Biochemist: Our target is the PA14 domain of an alpha-agarase from Thalassotalea agarivorans.

Its sequence is: SSQEGGGTDPDTPQPGLLYGELAGAMNVSDTNPNWERTTDLLQTEDSVKGNTTEVYTGFIYDADGHISFYEHIDDSVRLYIDGVLVLSNDSWEASSQTTDLNLTPGTHEIELRIGNADGGSGAVDGIGFGIDVDGGTNFVHPST

The starting minibinder, 85 residues long, is: MKEKLKEEKKINGNFFIFPGMKSPEAVESFAEVVIELIKEDEENREEYILMLKSLLEIAEKKLNVDFSFTVDSSGPSFSWRRRKQ

Where does it sit?

Structural biologist: Its first strand pairs with the target strand carrying Phe59 and Tyr61, its third helix lies beside target Thr107, and its second helix meets the target loop around Pro13. These structures and all the outcomes are computed predictions, so real binding may differ.

Biochemist: What happens with the binder mutations S29E and E47N?

Structural biologist: That mutant comes out behind the start in the prediction. Ser29 in the second helix rests on target Pro13, which Glu29 only grazes. In the third helix, Asn47 hydrogen-bonds to target Tyr61, which Glu47 hardly reaches, but the binder shifts and loses a backbone bond to target Ala63.

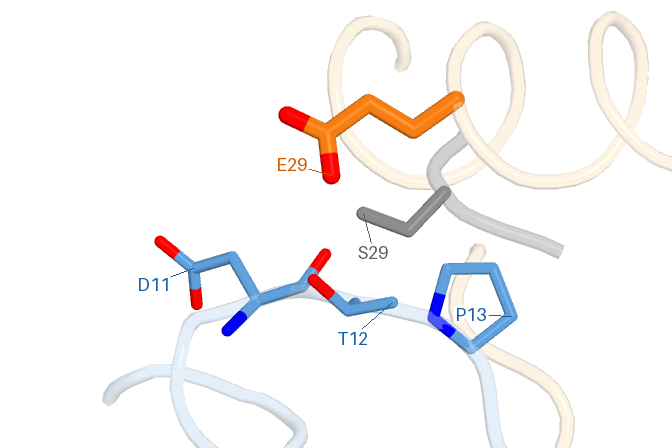
S29E beside target Asp11, Thr12 and Pro13, with the old side chain gray, the new one orange and target residues blue. Each close-up shows one of several predicted models, with close polar atoms joined by dashes; the discussion ignores those that don't recur across predictions.

Biochemist: And K22D with A26S?

Structural biologist: It probably falls behind. In the loop after the binder's strand, Lys22 lies against target Leu18 and Trp35, whereas Asp22 meets the target's N-terminal stretch as the binder shifts. In the second helix, Ser26 only brushes target Asp11 and Pro13, where Ala26 sits snugly.

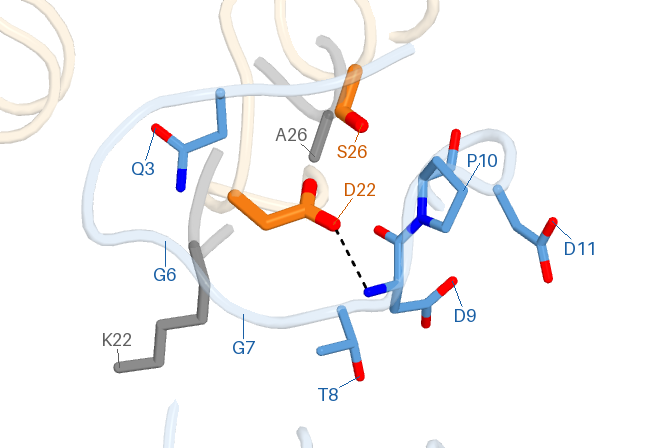
K22D and A26S with target Gln3, Asp9 and Asp11.

Biochemist: How about P19V and G20F?

Structural biologist: The prediction puts this loop mutant behind. Val19 keeps proline's contact with target Pro13 but trades Leu17 for Phe59. Phe20 reaches target Pro10, Leu18 and Trp35, giving up glycine's backbone bond to Thr57. The binder shifts, perhaps to accommodate the bulk.

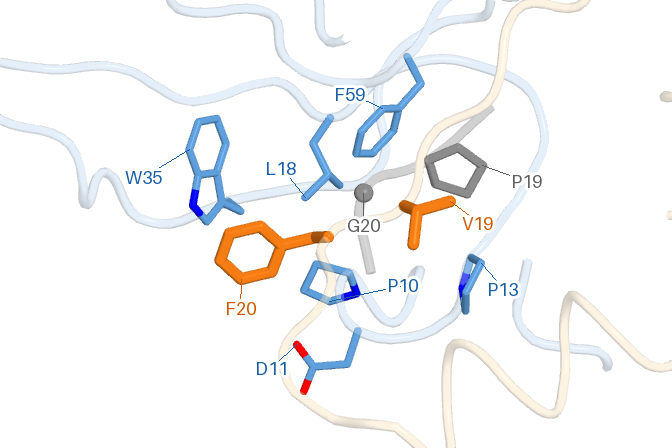
P19V and G20F near target Pro13, Leu18, Trp35 and Phe59, with the old binder laid onto the new pose.

Biochemist: What do K22L and A26S do?

Structural biologist: They come out level with the start. Position 22 leaves target Leu18 and Trp35 for Phe59, a reasonable partner for leucine, while Ser26 keeps target Pro13. The shifted binder gains a salt bridge from its Lys4 to target Asp40, possibly offsetting losses elsewhere.

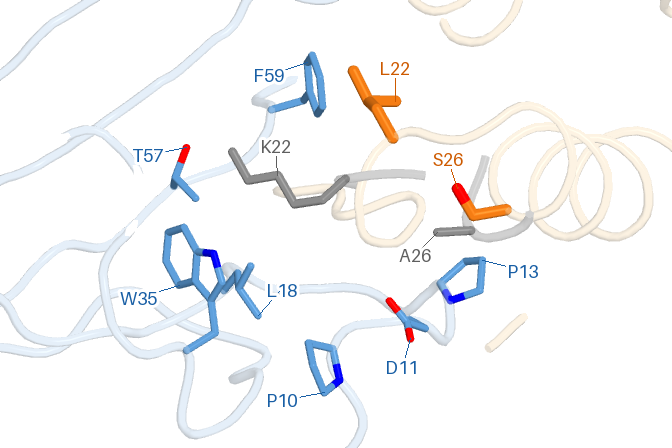
K22L and A26S with target Pro13, Leu18, Trp35 and Phe59.

Biochemist: And I17Y with A26Y?

Structural biologist: Probably behind. In the binder's strand, Ile17 nestles against target Leu17 and Ile60. Tyr17 instead meets target Leu18, Thr57 and Gly58, with backbone bonds to Gln14 and Gly16. Tyr26 hydrogen-bonds to target Asp11 but leaves Pro13. The binder docks differently, suggesting the original arrangement cannot house both rings.

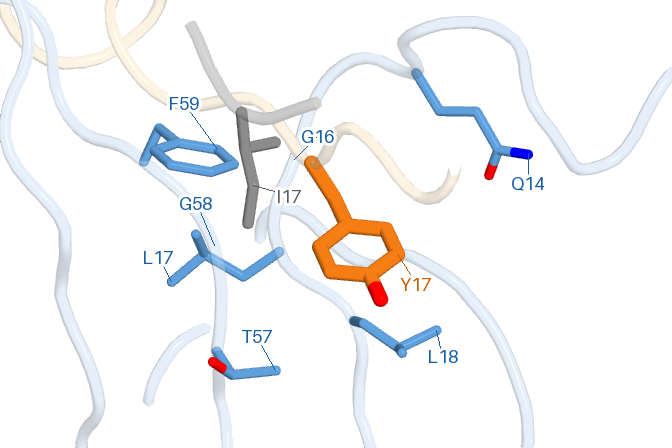
I17Y near target Gln14, Gly16, Leu18 and Thr57, with the old binder laid onto the new pose.

Biochemist: What about P19S and L50K?

Structural biologist: This pair comes out behind. Unlike proline, Ser19 has a backbone NH, and it pairs with target Gln14 and Gly16. In the third helix, however, Leu50 covers target Tyr61, Pro105 and Gly106, while Lys50 merely skims Tyr61. Lost packing may outweigh the new bonds.

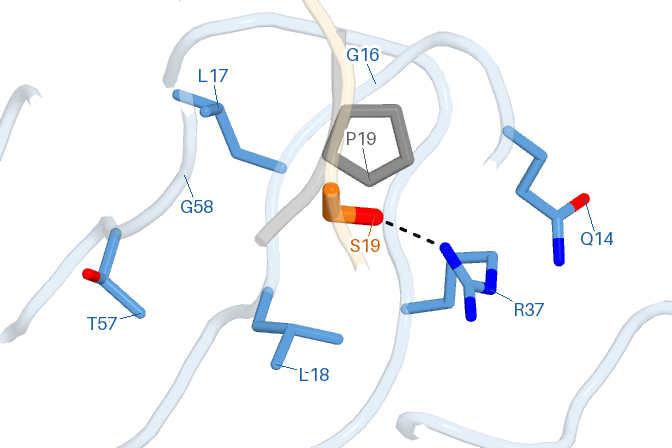
P19S with target Gln14, Gly16, Leu17 and Arg37.

Biochemist: And L50K alongside G20K?

Structural biologist: The prediction is about unchanged. Lys20 retains glycine's backbone bond to target Thr57 and lays its side chain against Leu18 and Thr57. That may compensate for Lys50, which again scarcely reaches target Tyr61.

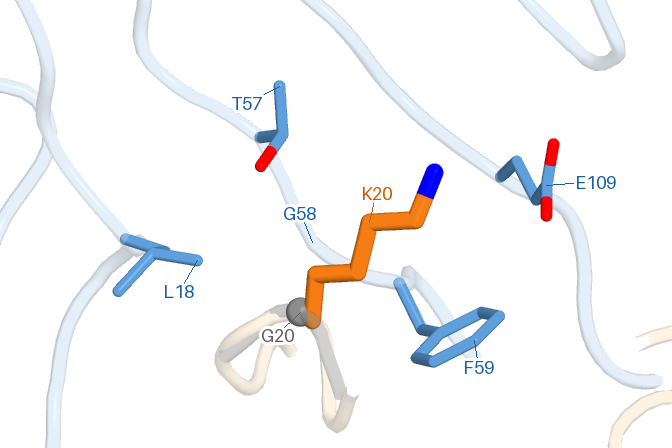
G20K with target Leu18 and Thr57.

Biochemist: How do I17M and A26R fare?

Structural biologist: They tie with the start. Met17 leaves target Ile60 and makes backbone bonds to Gln14 and Gly16. Arg26 forms a salt bridge with target Asp11 but gives up Pro13. The binder shifts, and the gains and losses seem to cancel.

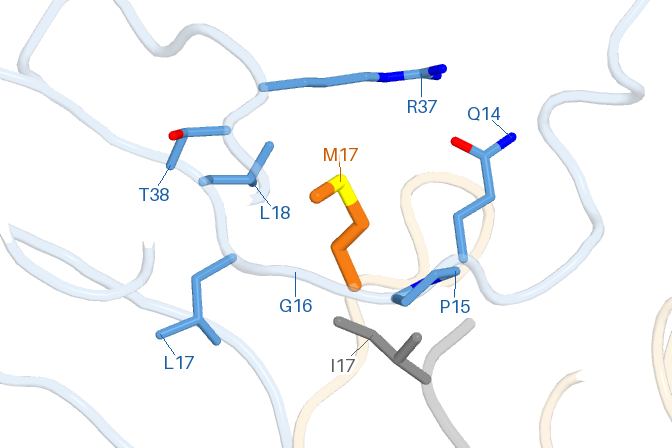
I17M near target Gln14, Gly16 and Leu17, with the old binder laid onto the new pose.

Biochemist: What about P19S with A26S?

Structural biologist: It comes out ahead and becomes the best design so far, so both serines carry forward. Ser19 keeps target Leu17 and adds backbone bonds to Gln14 and Gly16. Ser26 preserves alanine's packing and adds a hydrogen bond to target Asp11. Binder Ile17 and Gly20 also gain backbone bonds to this target loop. Neither serine brings a gain in its earlier pairings, so they may work together.

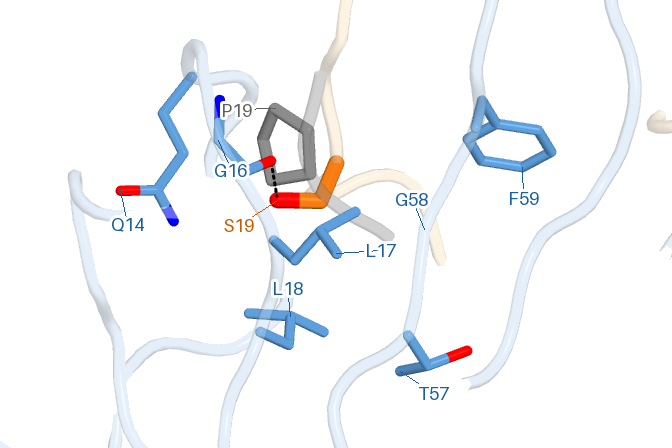
P19S with target Gln14, Gly16 and Leu17.

Biochemist: On that design, what do I11R and N14L do?

Structural biologist: They put it behind. In the first helix, Ile11 has no steady partner, while Arg11 forms a salt bridge with target Asp134. Just before the strand, Leu14 keeps asparagine's backbone bond to target Ala63 but leans on Tyr61. Binder Phe15 loses target Ile60, and binder Gly20 its bond to target Thr12, which may cost more than the salt bridge returns.

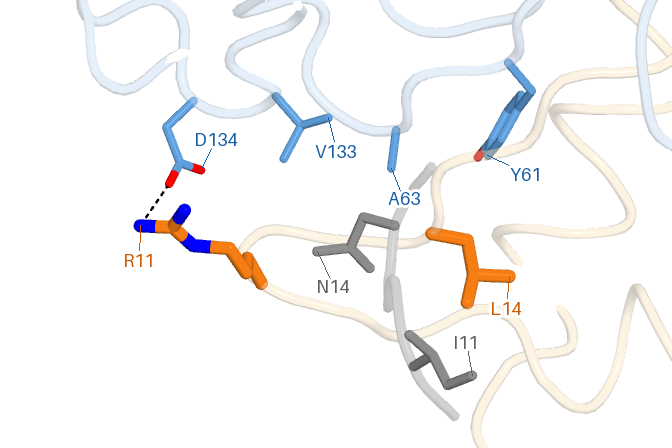
N14L and I11R with target Tyr61, Ala63 and Asp134.

Biochemist: And I11R with S54T?

Structural biologist: This mutant edges slightly ahead, and both mutations stay. Arg11 now hydrogen-bonds to the backbone of target Ser143 and touches Thr144. In the third helix, Thr54 keeps a hydroxyl and repeats serine's bonds to target Thr107. The new contacts are arginine's, but neither mutation is tested alone.

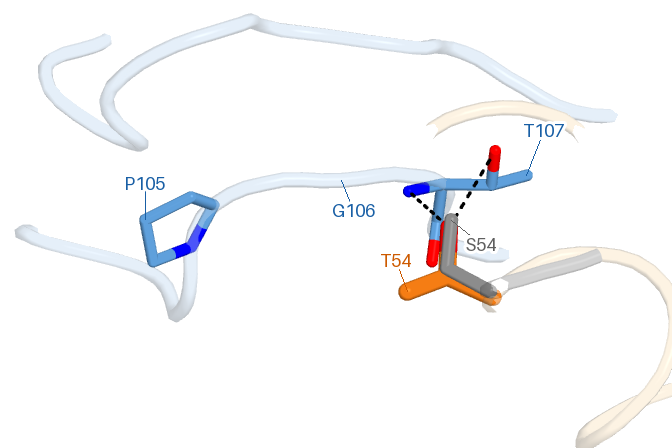
S54T with target Pro105, Gly106 and Thr107.

Biochemist: How do S29E and E47N fare on this background?

Structural biologist: They come out level with the best design so far. Glu29 holds target Pro13 as serine does. Glu47 already bonds to target Tyr61 through its backbone, and Asn47 adds a side-chain bond and packing. The same pair sets the start back, so context evidently matters.

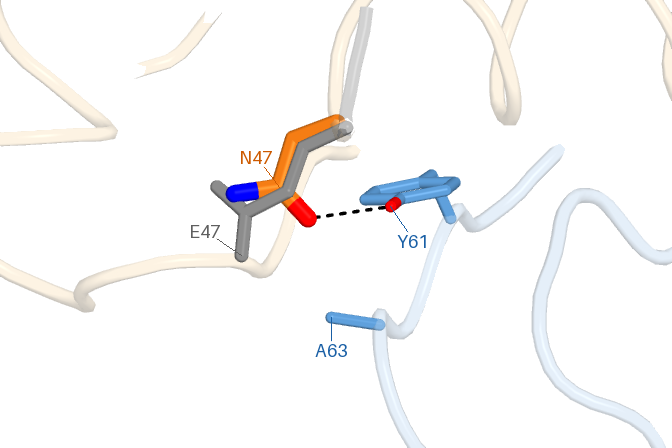
E47N with target Tyr61 and Ala63.

Biochemist: What about E47N with A59L?

Structural biologist: The prediction places it slightly ahead, and both carry forward. Asn47 makes the same additions at target Tyr61. Farther along the third helix, Leu59 reaches target Phe59, where alanine has no steady contact. Covering that ring with a larger hydrophobic side chain plausibly helps, though Asn47 may contribute.

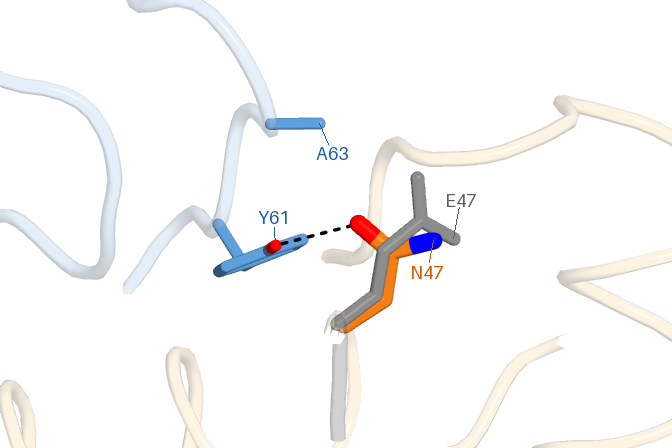
E47N beside target Tyr61 and Ala63.

Biochemist: And L50K with T54S?

Structural biologist: Neither ahead nor behind, so they are not kept. Lys50 loses leucine's contacts with target Pro105 and Gly106, but here stays against Tyr61 and hydrogen-bonds to the Ala63 backbone. Ser54 bonds to target Thr107 just as threonine does.

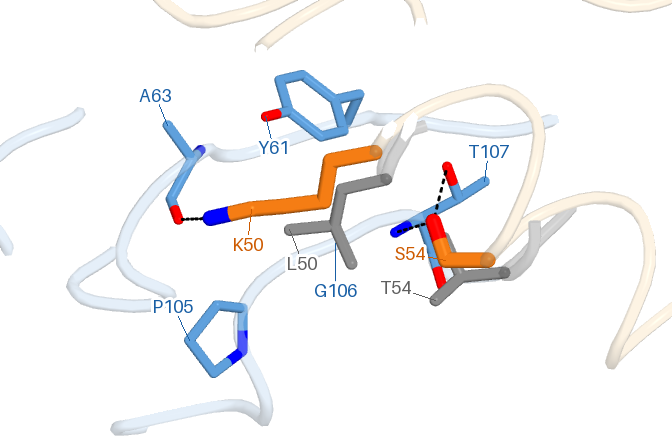
L50K and T54S with target Tyr61, Ala63 and Thr107.

Biochemist: What do K22L and T54S give?

Structural biologist: Another tie, leaving the best design so far unchanged. Leu22 swaps target Trp35 for Leu18 while keeping Pro10 and the backbone bond to Asp11, so lysine's charge seems dispensable. Ser54 again preserves the bonds to target Thr107.

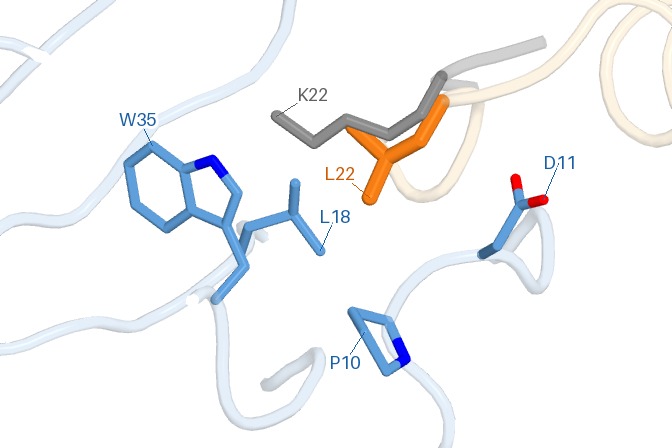
K22L with target Pro10, Asp11, Leu18 and Trp35.

Biochemist: And S19P with N47E?

Structural biologist: That mutant drops behind. Pro19 touches target Pro13, Gln14 and Thr38 but lacks serine's hydrogen bonds, and binder Ile17 and Gly20 lose theirs to the same loop. Glu47 only grazes target Tyr61. Either loss could explain the result.

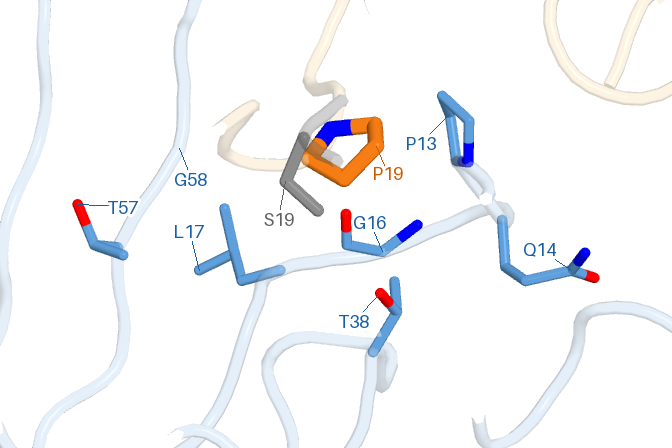
S19P with target Pro13, Gln14, Gly16 and Thr38.

Biochemist: Which design is best overall?

Structural biologist: The one carrying I11R, P19S, A26S, E47N, S54T and A59L. It comes out far ahead of the start, with a confidently predicted interface.

Its sequence is: MKEKLKEEKKRNGNFFIFSGMKSPESVESFAEVVIELIKEDEENRENYILMLKTLLEILEKKLNVDFSFTVDSSGPSFSWRRRKQ

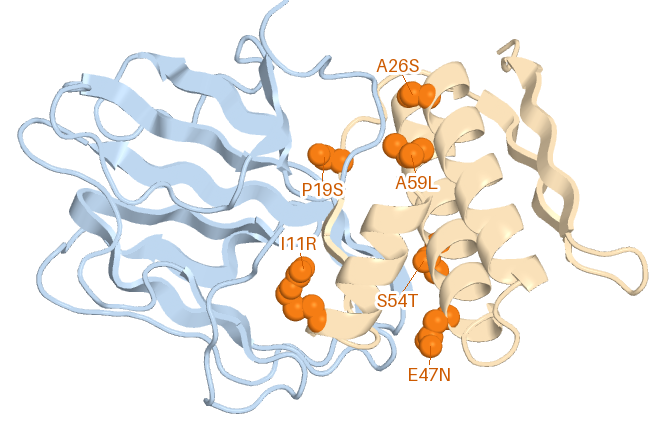
The final complex, with the target pale blue, the binder pale orange and side chains that differ from the start as orange spheres.

Biochemist: So what does this target want from a binder?

Structural biologist: The predictions favor a hydrophobic strand, binder Phe15 to Phe18, paired with target Phe59 and Tyr61. They favor small hydrogen-bonding residues at binder positions 19 and 26 together, securing the target loop from Asp11 to Gly16. On the third helix, they favor Asn47 at target Tyr61, a hydroxyl at position 54 for target Thr107, and Leu59 over target Phe59. Binder positions 22 and 50 accept lysine or leucine in the best design, and its Arg11 has no steady contact there.

The predictions disfavor the mutants with proline at 19 in place of serine, aromatic rings at 17, 20 or 26, leucine at 14 or aspartate at 22. Those warnings all come from paired mutations, and the ones at 17, 22 and 26 are the least certain.